User: How can a minibinder grip long helices where greasy side chains lie scattered among charged and polar ones? The target is the chaperone Skp from Porphyromonas.

Target: MLFPIFAGAQSHKIGIVDSQKVLSEMPEMKSMQAELDNLAKKYEDTLVQLQKEFQTKYQDFVKEQETMVESIKSRKQQELEDLSKRIQDLNNVAQQDMQKKQVELFAPIQTKLREAINKVGNDGGFTYIMDASQMLYVGSGSEDVTSLVKSKLGL

Starting binder: EEEEEEEEEEEELSEFEEFFKETFKPSIKKRKKRFKRFEKEFEKLEEDADEDDIDDKARDLLKDVFESGKDFEKFFEDEYEELYELYRKLFR

Modelled complex:
């Protein structure tokens, strides 16, 4: 018994997605900006307050330095040093927290985009979906799935 | 010819980087204004310290606070470039 051989051209269905365009239209990007901005504002407000305290104490120290006994002068210098350390520590903590927050907020956006691309690939029978930003040439045999991916994301 | 292709790719990255900047730009602009004000106030304090007989330790602490403020300002200016690099690693 001969099985029919469907030896016609085996076609691979190839999709191209402009992931940068999709990402830029996802509302989660603006939500991420708002959360990062809110966190930055909290650190910024505290830093500005500490800088004002330093400025005030510094100016008072300059006015009084010539008339202070040495023990009082040494204590005032220590107050300035402690406040300087608080300002530097806040700077370091703020940078670390902002970097951590950036990663934490972007990770679910990455996951959501990848899941949408996977759904388009599965539903449309695509063998591959490639990112437009990584392609040197895109021929007429490939299909632009950017709109389909946006549709899966409700965009 | 190959340089033109690299420029086009860099131009595309620059266009996407510009999107990131526009998304975060209003907040960064506001932050820059606040720190610029304090930078000018601290510069005046440093100029006055040069003219006055100011304690060396107090002068050094003033400089430390000023430099810390500039470092913080620079960090926020670089924030969206860090986000852009995080995005570039999405598909690597």
């Amino acid at each position: 018994m001969l099985f029919p051989i469907f030896a016609g051209a085996q076609s691979h269905k190839i999709g191209i997605v402009d992931s940068q365009k999709v990402l830029s239209e996802m509302p989660e990007m603006k939500s991420m900006q708002a959360e990062l901005d809110n966190l930055a504002k909290k650190y910024e407000d505290t830093l500005v307050q500490l800088q004002k305290e330093f400025q005030t104490k510094y100016q008072d120290f300059v006015k009084e330095q010539e008339t202070m006994v040495e023990s009082i002068k040494s204590r005032k210098q220590q107050e300035l040093e402690d406040l300087s350390k608080r300002i530097q520590d806040l700077n370091n903590v703020a940078q670390q927290d902002m970097q951590k927050k950036q990663v934490e907020l972007f990770a679910p956006i990455q996951t959501k985009l990848r899941e949408a691309i996977n759904k388009v690939g599965n539903d449309g029978g695509f063998t591959y979906i490639m990112d437009a930003s990584q392609m040197l040439y895109v021929g007429s045999g490939s299909e632009d799935v950017t709109s389909l991916v946006k549709s899966k994301l409700g965009l | 010819e190959e340089e033109e292709e690299e420029e086009e790719e860099e131009e595309e990255l620059s266009e996407f980087e510009e999107f990131f900047k526009e998304t975060f730009k209003p907040s960064i602009k506001k932050r820059k204004k606040r720190f610029k004000r304090f930078e000018k106030e601290f510069e005046k304090l440093e100029e006055d310290a040069d003219e006055d007989d100011i304690d060396d330790k107090a002068r050094d602490l003033l400089k430390d606070v000023f430099e810390s403020g500039k470092d913080f300002e620079k960090f926020f200016e670089d924030e969206y470039e860090e986000l852009y690099e995080l995005y570039r690693k999405l598909f690597r």

Model: All structures and binding effects here are computed, not measured. Each trial is compared with the template, the best design so far, and only improvements carry forward.

User: Binder I54 touches target V62, while D55 meets target F61, Q65, K73 and Q77. Should I54F with D55Y bind worse?

Model: Yes, far worse in the prediction. No reliable pose emerges, so losing the salt bridge to target K73 is only a possible cause.

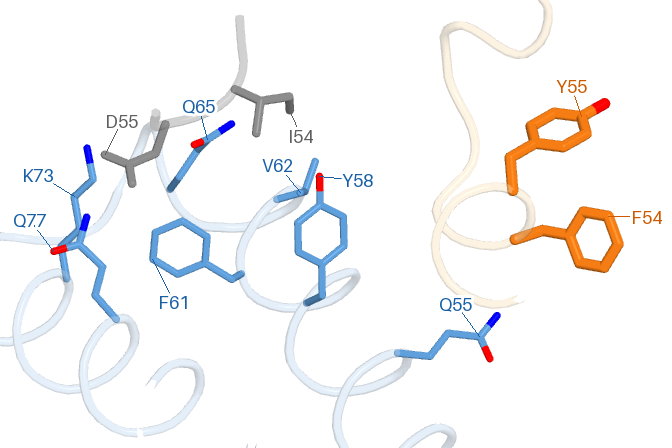
I54F and D55Y overlaid on the earlier pose near target V62 and K73, with old side chains gray, new orange and target residues blue. These views use one predicted model apiece and draw its polar contacts as dashes; a bond that most other predictions lack is treated as absent in the text.

User: Binder R31 pairs with target D37 and touches A40 and E44; E79 grazes target M98 and Q102. Would R31H with E79S strengthen binding?

Model: Yes, predicted binding strengthens, and both enter the template. H31 hydrogen-bonds to target D37 and E44, while S79 grazes Q102. Histidine may fit well between those acids, though either substitution could be responsible.

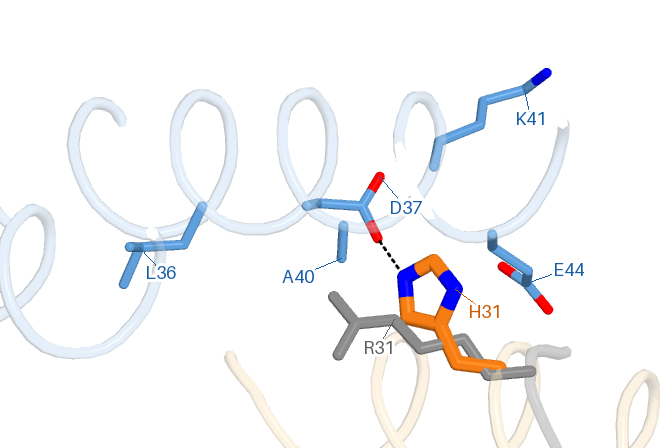
R31H beside target D37, A40 and E44.

User: Binder F19 rests against target S24 and M29, and L45 against target Y58 and Q59. How do F19Y and L45F affect affinity?

Model: Predicted affinity decreases. F45 adds target Q55, but Y19 loses M29, perhaps because its hydroxyl suits that greasy neighbor poorly.

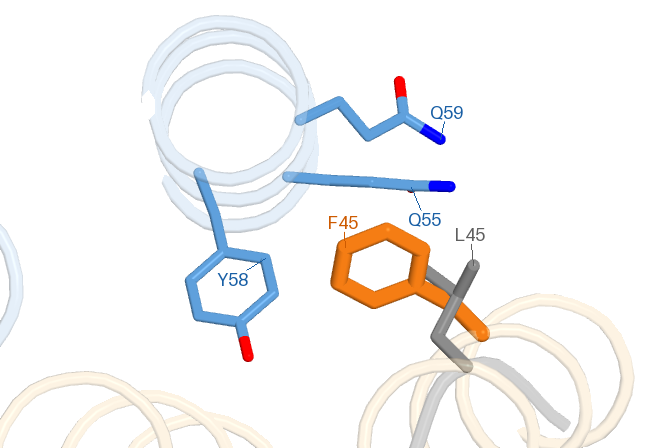
L45F near target Q55, Y58 and Q59, with the old binder overlaid on the new pose.

User: Binder A49 and R92 only brush target Y58 and Q134, respectively. Do A49K and R92H hold the target more firmly?

Model: No, less firmly, as modelled. K49 finds no lasting partner, and H92 still brushes Q134. These marginal contacts explain little.

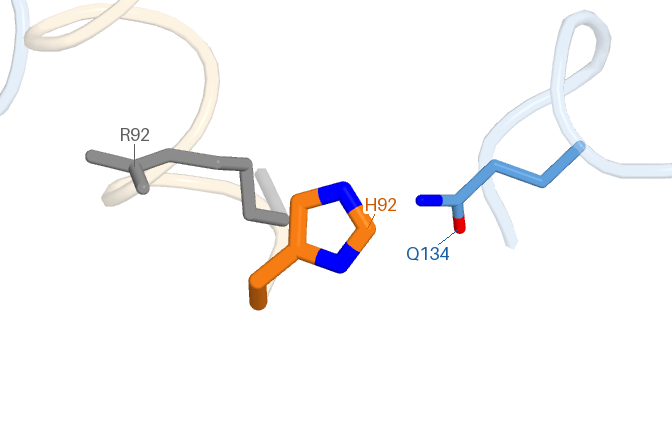
R92H beside target Q134.

User: Binder F24 touches target Q33, and L90 meets target F106 and Q110. Is F24Q with L90M an improvement?

Model: No, predicted binding is neither better nor worse. Q24 only skims target Q33, while M90 lies against Q110 and L113. Losses and gains may cancel.

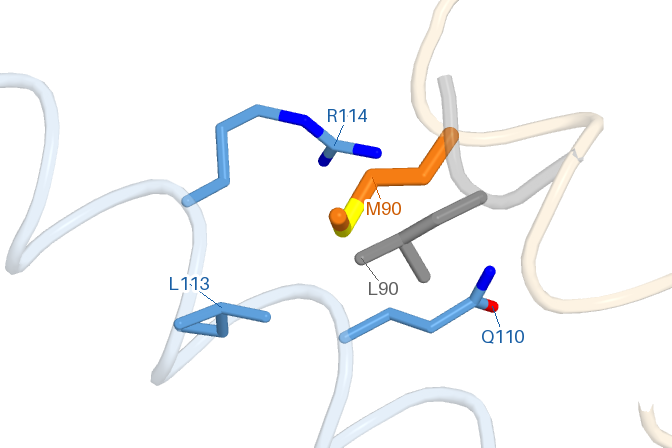
L90M near target Q110 and L113, with the old binder overlaid on the new pose.

User: Binder D55 touches target F61 and hydrogen-bonds to Q65 and Q77; L62 meets target F54 and Y58. Should D55P with L62G bind worse?

Model: Yes, it is expected to be far worse. P55 keeps only target F61, and G62 scarcely reaches F54. Proline lacks both a backbone NH and a carboxylate, plausibly explaining the lost hydrogen bonds, but its effect is not isolated.

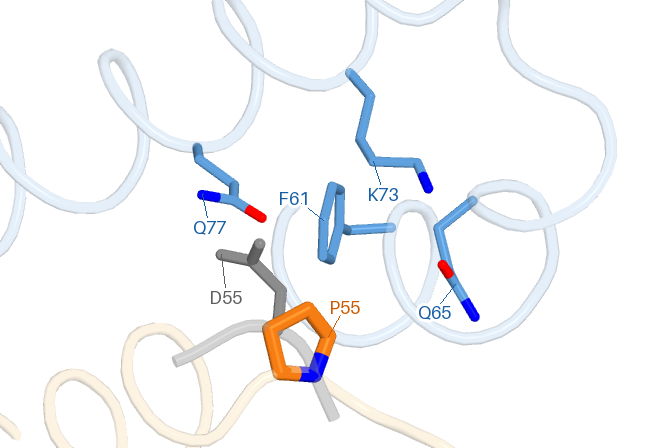
D55P near target F61, Q65 and Q77.

User: Binder F19 contacts target S24 and M29; F72 contacts target L47, N91, A94 and Q95. Would F19W with F72M strengthen binding?

Model: Yes, computed binding strengthens, and both join the template. W19 keeps its neighbors and hydrogen-bonds to the backbone of target S24; M72 retains all but A94. Tryptophan may help by combining a broad ring with an NH donor.

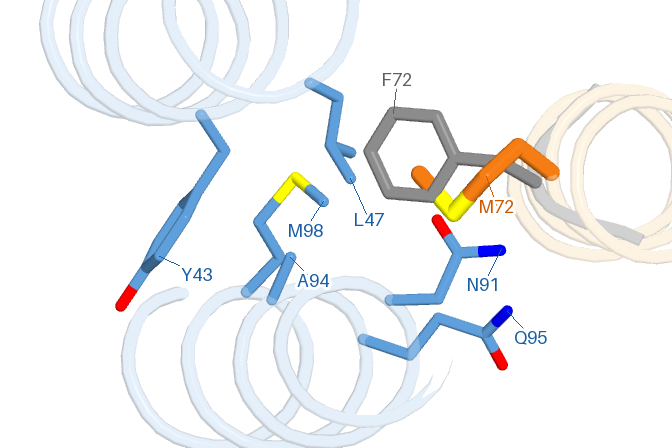
F72M among target L47, N91, A94 and Q95.

User: Binder F38 lies against target V48, Q51 and K52, and A58 against target Y58 and F61. Evaluate F38A with A58M.

Model: Predicted affinity drops sharply. A38 merely grazes target Q51, while M58 reaches F61, Q77 and L80. Binder D55 loses target F61 and Q65, suggesting that methionine crowds the loop, although the missing ring could also matter.

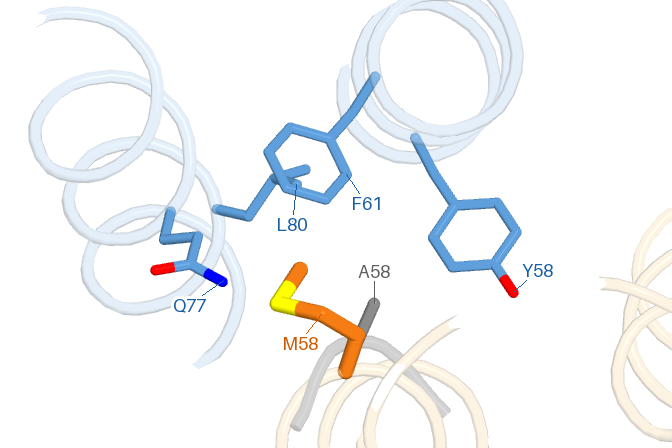
A58M among target Y58, F61, Q77 and L80.

User: Binder F91 nestles among target S19, Q110, L113, R114 and I117; R92 has no consistent partner. Do F91L and R92E give a firmer hold?

Model: No, the modelled hold is looser. L91 leaves that patch for target D131, and E92 brushes Q134. Leucine may be too small to replace the ring.

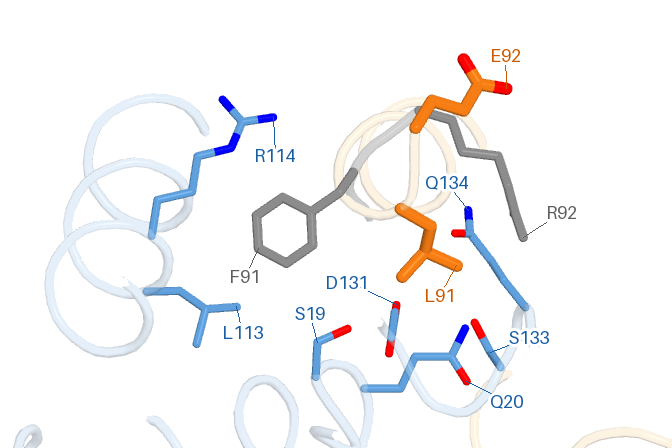
F91L and R92E near target L113, D131 and Q134.

User: Binder S27 hydrogen-bonds to target D37, and A49 skims target Y58. Is S27T with A49W an improvement?

Model: No, a predicted regression. T27 still touches target D37 but bonds to Q33 instead, while W49 gains no real contact. The redirected bond may be less useful.

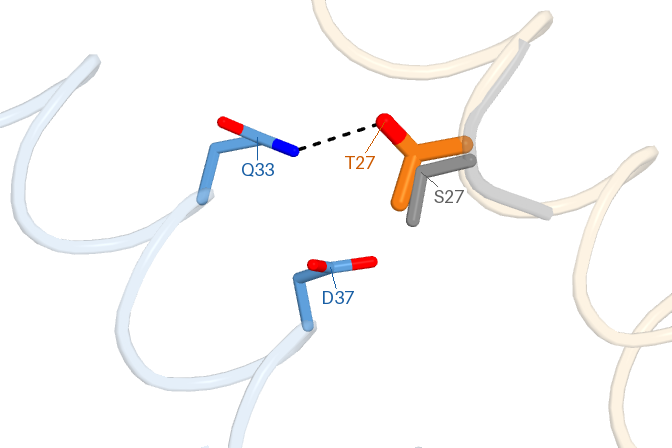
S27T beside target Q33 and D37.

User: Binder L62 touches target F54 and Y58; Y87 meets target M29, M32 and F106 and hydrogen-bonds to Q102. Should L62G with Y87F bind worse?

Model: No, it is predicted to bind better, and both enter the template. G62 only grazes its neighbors, while F87 gives up the Q102 bond and adds target L23. That greasy patch probably prefers a ring without a hydroxyl. Glycine's acceptance here also casts suspicion on D55P in their earlier pairing.

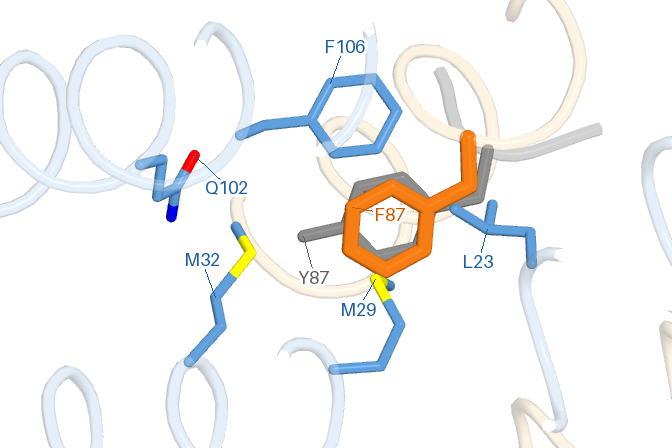
Y87F among target L23, M29, M32 and F106.

User: Binder L45 contacts target Y58 and Q59; F75 contacts target Q95, M98 and Q99. Would L45M with F75I strengthen binding?

Model: No, predicted binding weakens greatly. M45 adds target Q55, but I75 touches N91 and Q95, abandoning M98 and Q99. Branched isoleucine probably lacks the ring's reach.

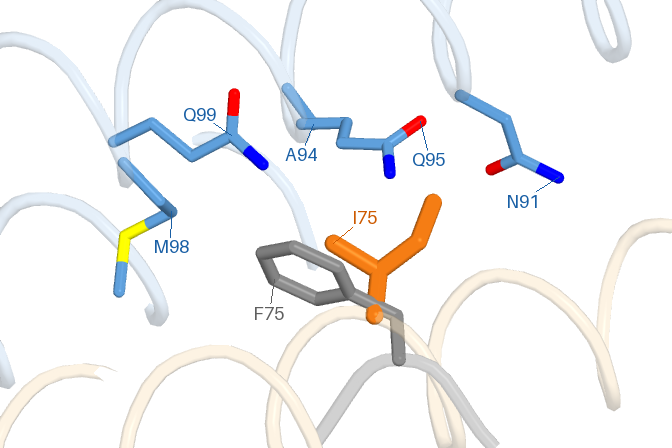
F75I near target N91, Q95, M98 and Q99.

User: Binder D55 meets target F61, Q65 and Q77, and F75 still covers target Q95, M98 and Q99. Evaluate D55P with F75I.

Model: Computed affinity decreases. P55 touches target F61 and Q65 without hydrogen bonds, and I75 again loses M98 and Q99. Either loss could contribute.

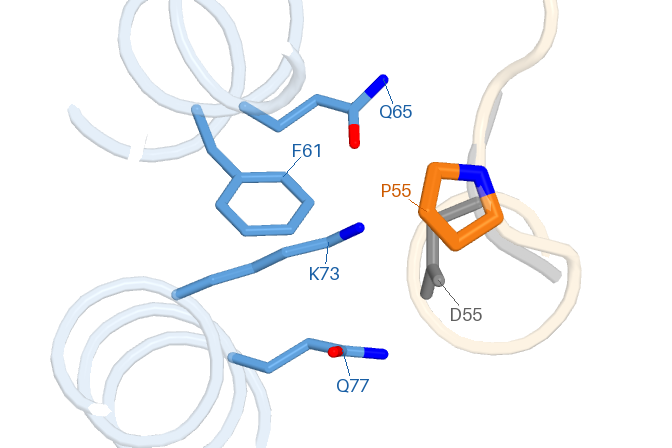
D55P beside target F61, Q65 and Q77.

User: Binder F24 touches target Q33, and F38 now rests only on target Q51. Do F24L and F38Y tighten the hold?

Model: No, the predicted hold is much weaker. L24 keeps target Q33, while Y38 shifts to V48 and K52. Binder F35 and F42 lose contacts too, so the hydroxyl may disturb neighboring packing.

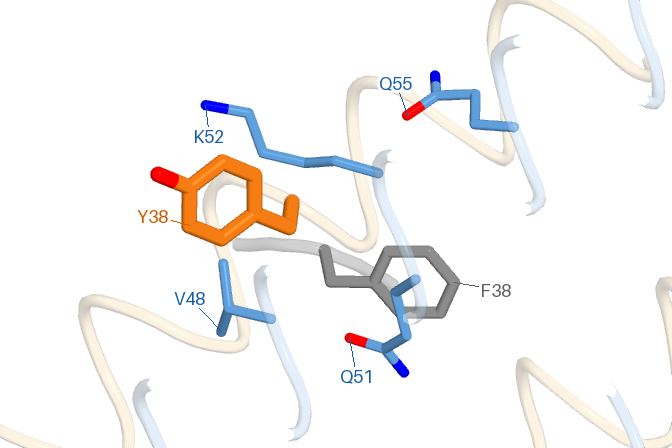
F38Y near target V48, Q51 and K52.

User: Binder R34 forms salt bridges with target E44 and D45, and F38 touches target Q51. Is R34S with F38A an improvement?

Model: No, predicted binding is about the same. S34 hydrogen-bonds to target E44, and the A38 backbone to target Q55, perhaps compensating. This template can apparently spare the ring, which points toward A58M in the earlier pairing, although F38 was more engaged then.

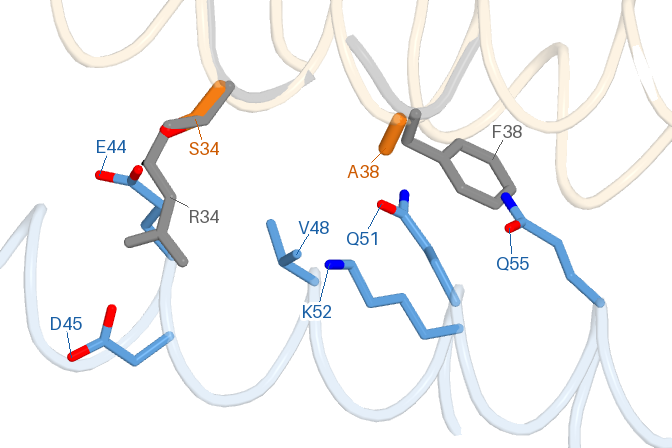
R34S and F38A near target E44, D45, Q51 and Q55.

User: Binder E15 forms a salt bridge with target K21, and A58 touches target F61. Should E15D with A58V bind worse?

Model: No, about the same, as modelled. The shorter D15 loses its partner, while V58 adds target Y58 and L80, possibly offsetting that loss.

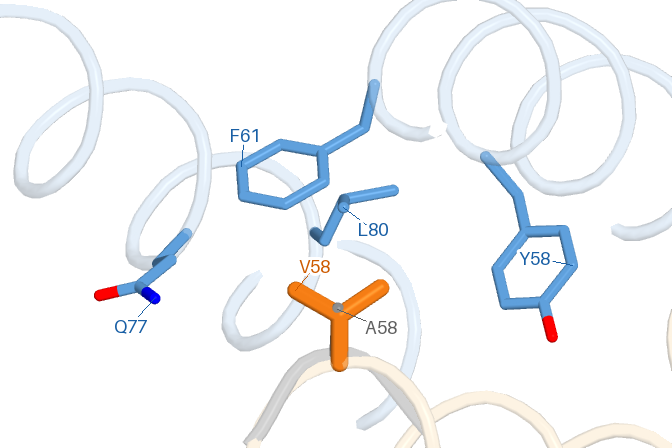
A58V among target Y58, F61 and L80.

User: Which design is best overall?

Model: The template carrying F19W, R31H, L62G, M72 from F72M, E79S and Y87F, which is predicted to bind far better than the start.

Final binder: EEEEEEEEEEEELSEFEEWFKETFKPSIKKHKKRFKRFEKEFEKLEEDADEDDIDDKARDLGKDVFESGKDMEKFFEDSYEELYELFRKLFR

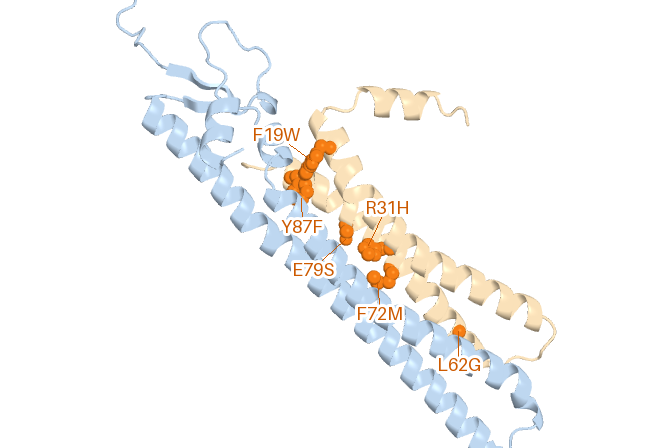
The final complex, with target pale blue, binder pale orange and changed side chains as orange spheres.

User: What does this target want from a binder?

Model: Substitutions come in pairs, so individual preferences are inferences. The predictions favor aromatic anchors: binder W19 at target S24 and M29, F75 at target M98, F87 at target L23, M32 and F106, and F91 at target L113 and I117. Between these they favor hydrogen bonds, from binder S27 and H31 to target D37 and from D55 to target Q65 and Q77, along with a small side chain at binder position 58.

On the binder, they argue against proline or tyrosine at 55, methionine at 58, bulk at 49, aliphatic replacements at 75 and 91, and ring hydroxyls at 19, 38 and 87.